# Designing a nanobody against a ubiquitin-like protein

The target was a metazoan ubiquitin-like protein: MRSRNIPTNKINLRLILVSGKTKEFLFRPSDSAGDIAQTVFEKWPEDWAEEAVAKAENLRLIYQGRFLQSNVTLRALGLPFGKTTVMHLVLRENLPEPNSQDQRQKSEGGRCSCCSASCCIL

The starting nanobody, numbered sequentially along its chain, was: QVQLQESGGGLVQAGGSLRLSCAASGSSISDDLVGWYRQAPGKQRELLASISADGITLYADSVKDRFTISRDNAKNTVYLQINSLKPEDTAVYYCNSLASRISDGDYIYWGQGTQVTVSS

All structures and all gains or losses in binding were computed predictions, and none was checked by experiment.

## CDR3 and neighbouring loops

The first mutant carried two CDR3 swaps, S100T and Y109F. S100 had grazed target V18, while Y109 had made no lasting contact. By the score, the mutant was level with the starting design, which remained the reference. Neither new residue added a contact, although the pose shifted and binder S52 stopped packing against target S19.

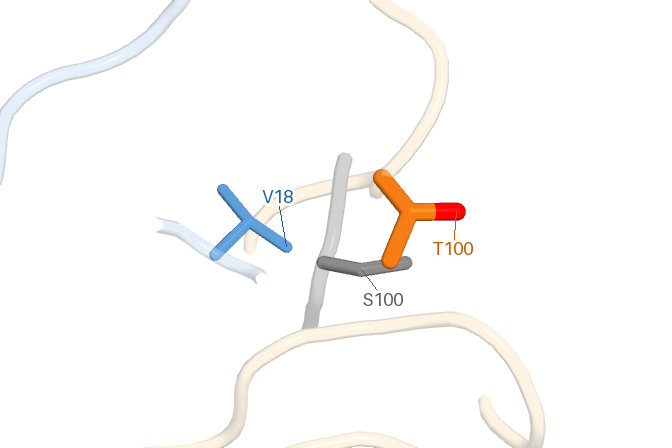
S100T beside target V18, with the old side chain gray, the new one orange and target residues blue. The close-ups each come from a single predicted structure, whose polar contacts are dashed; the discussion ignores those that don't recur across predictions.

L33T in CDR1 was paired with I108L in CDR3. L33 had rested on target V18 and H88, and I108 on target I62 and F67. The pair scored about the same as the reference and was not kept. T33 gave up H88 but hydrogen-bonded to the V18 backbone, while L108 additionally reached target G65. Gains and losses may have cancelled.

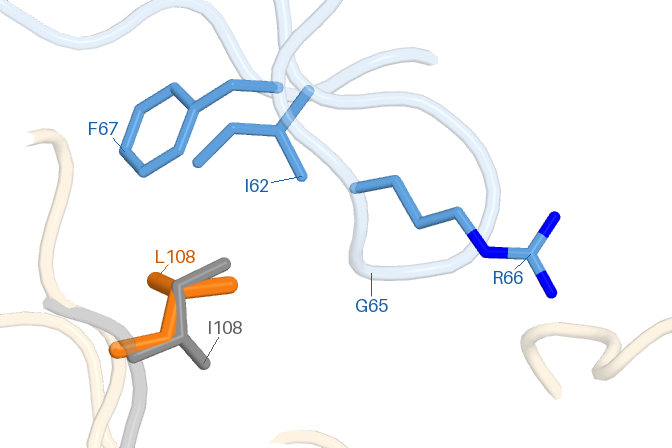
I108L with target I62, G65, R66 and F67.

Next came L98R with D106I. L98 had packed against target I62 and V90, while D106 had formed salt bridges with target R60 and R92 and leaned on F67. This mutant was far inferior by the score, and no reliable pose emerged. Placing a charge on a hydrophobic patch and removing the arginines' partner could each have been costly.

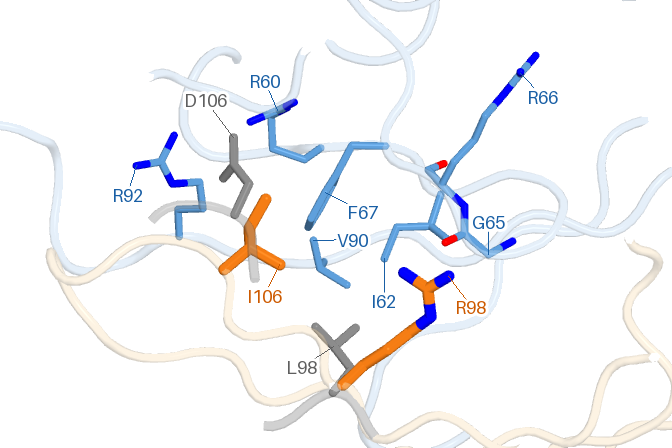
L98R and D106I laid onto the reference pose, near target R60, I62, F67, V90 and R92.

I56Y and I102F introduced two aromatic rings. In CDR2, I56 had lain against target G20; in CDR3, I102 had contacted target F67, V90 and R92. The score rated the mutant inferior. Its placement was uncertain, so crowding by either ring was only a possible explanation.

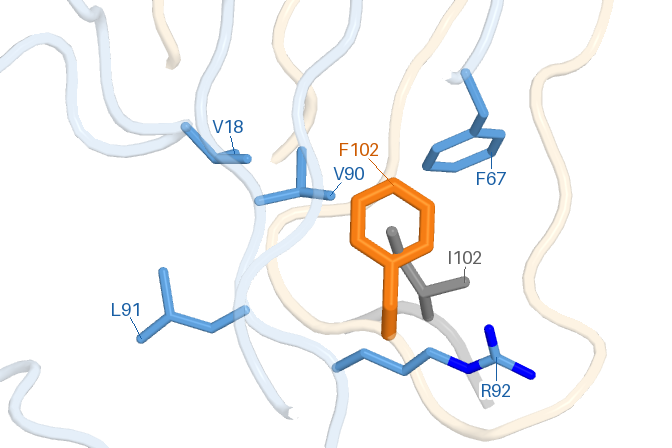
I102F with target V18, F67, V90, L91 and R92.

The single swap Y109S shortened a side chain that had no stable hold on the target. The score was essentially unchanged, and the reference stood. Serine made no steady contact either, suggesting that this position mattered little to the interface.

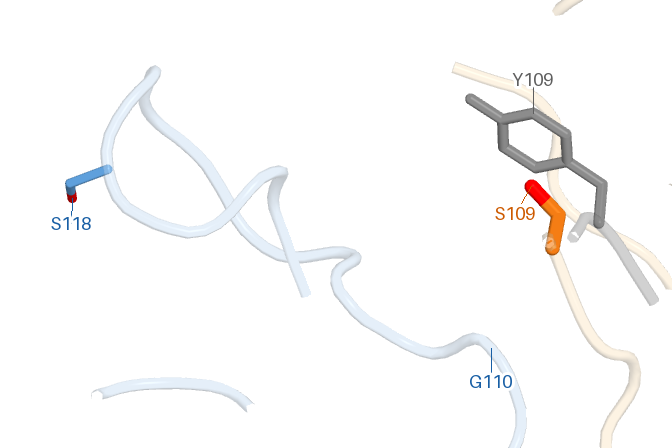
Y109S with target G110 and S118.

L58F in CDR2 was combined with I108E. L58 had touched target I16 and V86, and I108 had covered target I62 and F67. The combination proved inferior by the score. In a shifted pose, F58 retained only V86, E108 retained only F67, and binder L98 lost target V90. Thinner hydrophobic packing was the likely cost, though neither swap could be singled out.

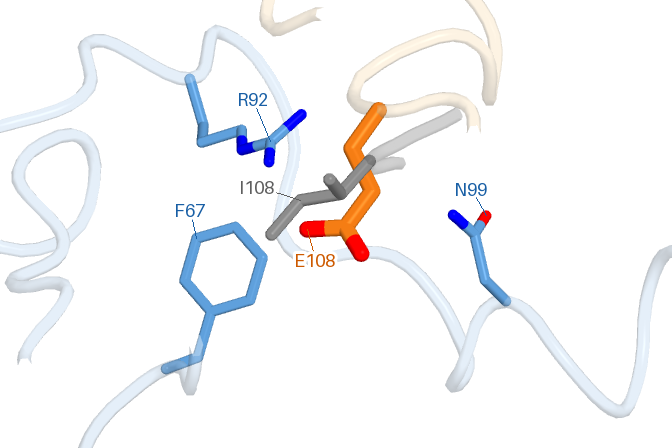
I108E with target F67, R92 and N99, the old binder laid onto the new pose.

L98F and D106H replaced the leucine on target I62 and V90 and the aspartate between target R60 and R92. By the score the mutant was inferior, and it could not be placed with confidence. Phenylalanine kept the hydrophobicity but changed the shape, while histidine lacked the negative charge; either might have mattered.

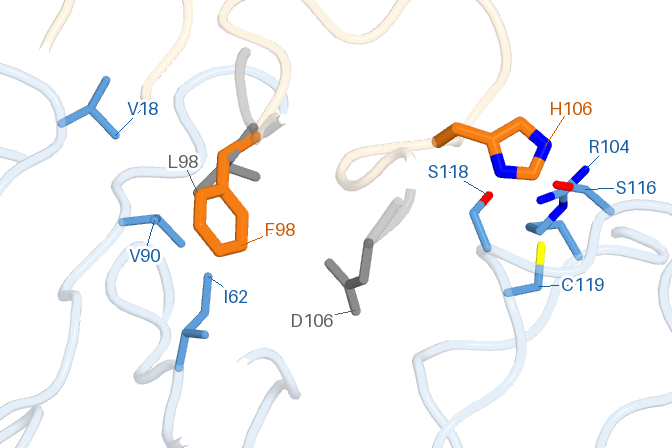
L98F and D106H laid onto the reference pose, with target residues including V18, I62 and V90.

## CDR2 and the central hydrophobic patch

S52F was tried with D106E. S52 had nestled against target S19 and hydrogen-bonded to its backbone, and D106 had paired with target R60 and R92. The result was far inferior by the score, with no dependable pose. Glutamate preserved the charge, which cast suspicion on the bulky ring at 52, but the longer acid might also have fitted poorly.

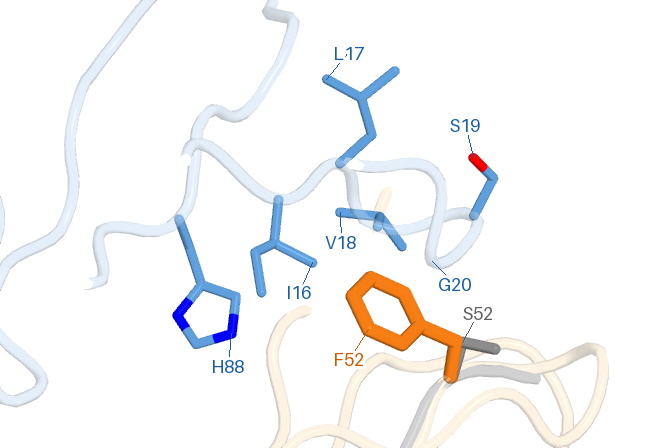
S52F laid onto the reference pose, beside target residues I16 to G20 and H88.

S50Y and S52W enlarged two CDR2 serines, the first of which had brushed target H88 and the second bonded to target S19. The score judged this mutant far inferior, and its pose was unresolved. Together with the previous mutant, it suggested little room for rings here, although position 52 was never changed alone.

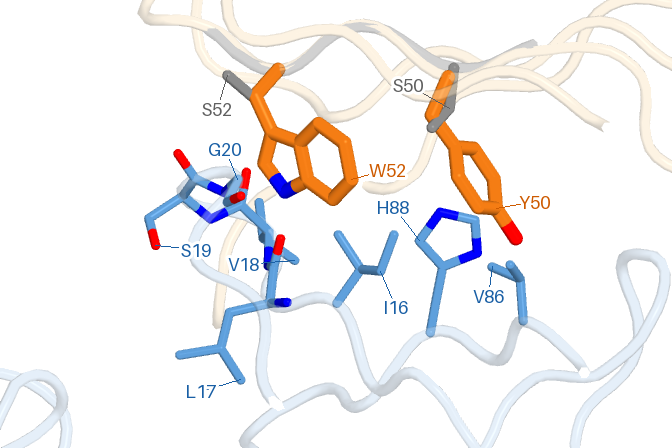
S50Y and S52W laid onto the reference pose, near target I16, V18, S19, V86 and H88.

L98Q altered only the leucine seated on target I62 and V90. That one swap left the design far inferior by the score and without a trustworthy pose. Glutamine is similar in size but polar, so the patch probably required a nonpolar partner. The paired arginine and phenylalanine mutants were also consistent with a preference for leucine.

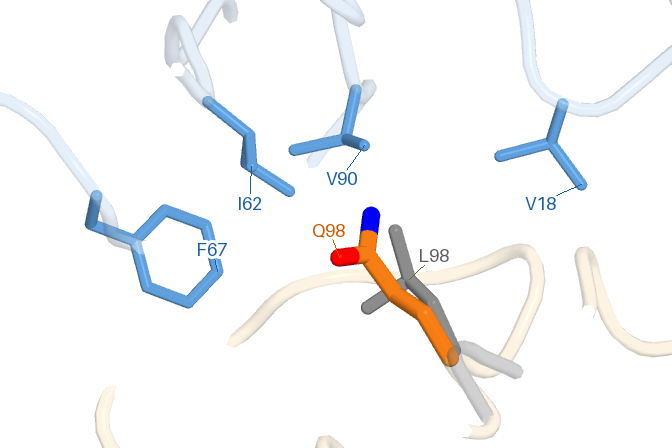
L98Q laid onto the reference pose, with target V18, I62, F67 and V90.

## Around target V18 and R14

D32L replaced a CDR1 aspartate that had made no persistent contact with the target. The mutant was far superior by the score and became the reference. L32 itself only skimmed target V18, but other contacts appeared: binder A53 and S100 formed backbone-to-backbone hydrogen bonds with target V18 and L91, respectively, and binder L98 reached target H88. Removing a charge near a hydrophobic residue may have let the loops settle closer.

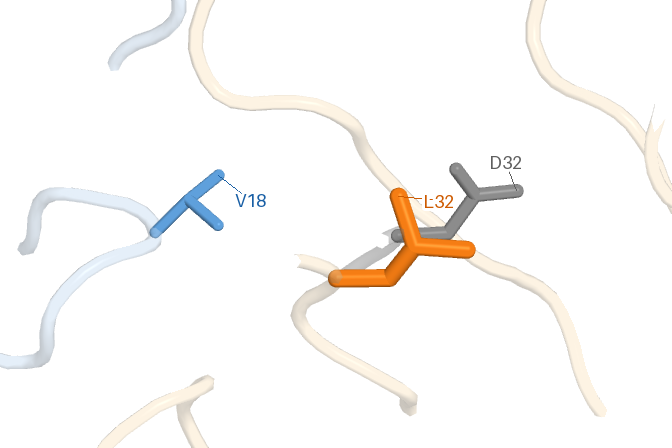
D32L beside target V18.

On this background, L33F was joined by A53F. L33 had packed on target V18 and H88, and A53 had bonded to the V18 backbone. Scoring found the pair far inferior. F33 added target I16, and F53 lay against V18 and S19, but the backbone bond at 53 vanished. Binder S100 also lost target V18 and L91, and binder R101 lost L91. The rings together may have pushed CDR3 out of place.

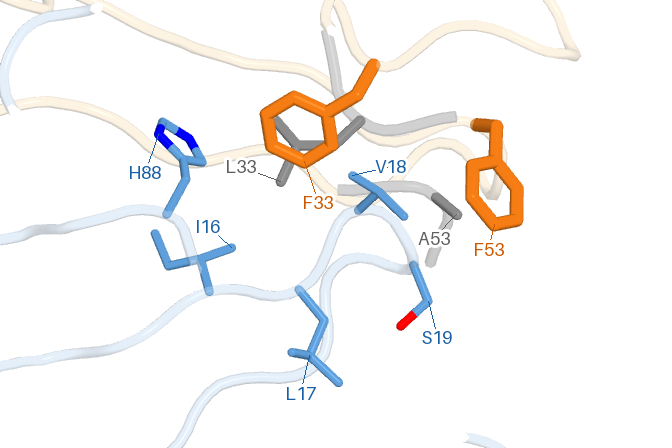
L33F and A53F with target I16, L17, V18, S19 and H88.

L58D was combined with Y107F. L58 had sat on target I16 and V86, whereas Y107 in CDR3 had only brushed target F67. Superior by the score, this mutant took over as the reference. D58 gave up V86 but kept I16 and formed a salt bridge with target R14, while F107 remained marginal. The new charge pair was the likelier cause, though the swaps were not separated.

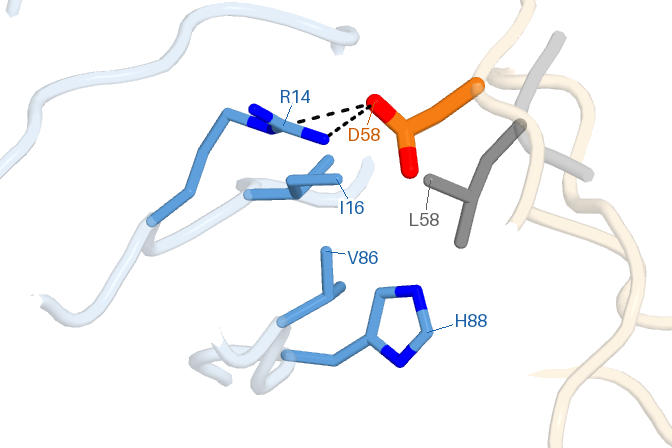
L58D with target R14, I16, V86 and H88.

L33I exchanged the leucine on target V18 and H88 for its isomer. By the score, the mutant was far inferior. I33 kept both partners; elsewhere, binder S50 gained a hydrogen bond to target H88 and binder I102 lost target R92. These contacts did not explain so large a drop. Nor was branching near the backbone a sufficient reason, since threonine had been tolerated in an earlier double mutant.

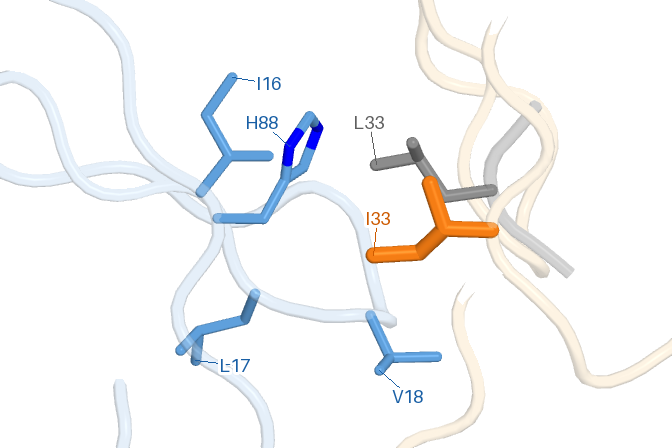
L33I with target I16, L17, V18 and H88.

## CDR2 along the target's V18–G20 loop

A53R and I56S changed the alanine bonded to the target V18 backbone and the isoleucine resting on target G20. The mutant came out superior by the score and was adopted as the reference. R53 kept the backbone bond and packed along V18 and S19, while S56 barely reached G20. Binder D54 now lay against S19 and bonded to its backbone, replacing the bond from binder S52. A flexible arginine and a smaller residue at 56 may jointly have improved the fit between the loops.

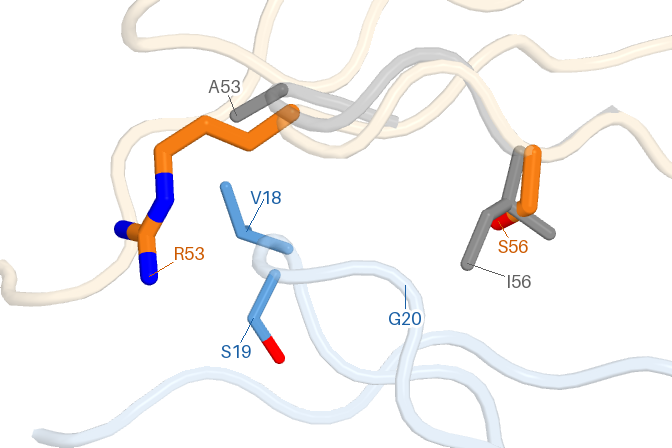
A53R and I56S with target V18, S19 and G20.

D54T replaced the aspartate that packed on target S19 and shared a backbone-to-backbone bond with it. The score could hardly distinguish the mutant from the reference, which was retained. T54 lost the packing but still hydrogen-bonded to the S19 backbone, so the negative charge appeared dispensable.

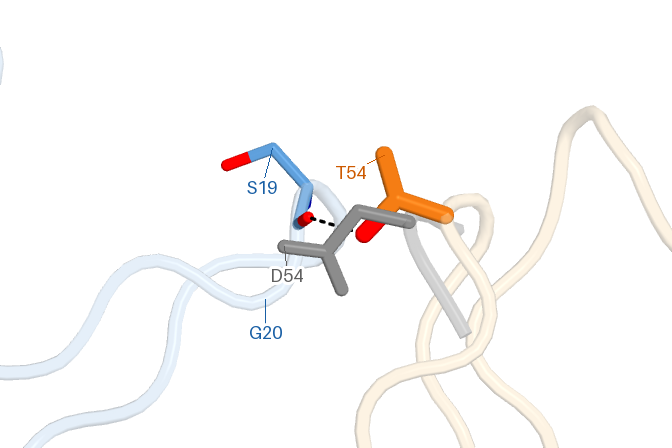
D54T with target S19 and G20.

## The resulting interface

The best design carried D32L, A53R, I56S, L58D and Y107F. It was far superior to the start by the score, and its interface was modelled with confidence.

Its sequence was: QVQLQESGGGLVQAGGSLRLSCAASGSSISDLLVGWYRQAPGKQRELLASISRDGSTDYADSVKDRFTISRDNAKNTVYLQINSLKPEDTAVYYCNSLASRISDGDFIYWGQGTQVTVSS

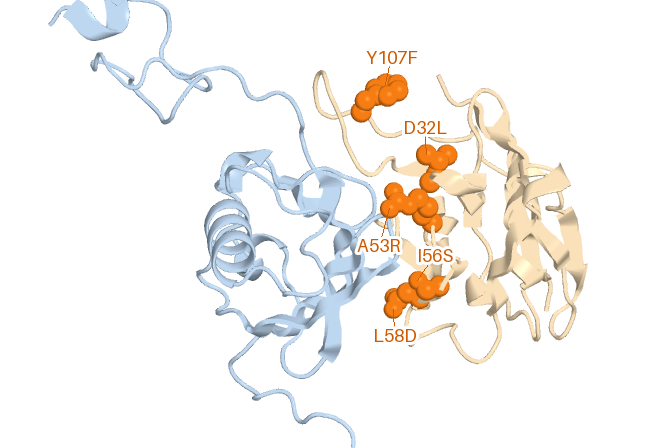
The final complex, with the target pale blue, the binder pale orange and side chains that differ from the start shown as orange spheres.

The predictions favored a hydrophobic centre: binder L98 on target I62, H88 and V90, L33 on V18 and H88, and aliphatic residues at 102 and 108 against F67. Binder framework residues Y37, L47 and W110 covered target Q64 and G65. Around this centre, acids met target arginines, with binder D58 facing R14 and D106 facing R60 and R92, although neither acid was tested alone. Backbone hydrogen bonds secured the edges, from binder 53 and 54 to target V18 and S19, and from binder 100 and 102 to target L91 and E93. Leucine was strongly preferred to aspartate at binder position 32, while 54 and 109 tolerated change.

The clearest swaps to avoid were a polar residue at 98 and isoleucine at 33. On the weaker evidence of paired swaps, the predictions also disfavored a charge at 108, any replacement of D106, and aromatic rings crowded into CDR2 or placed at 33, 98 or 102.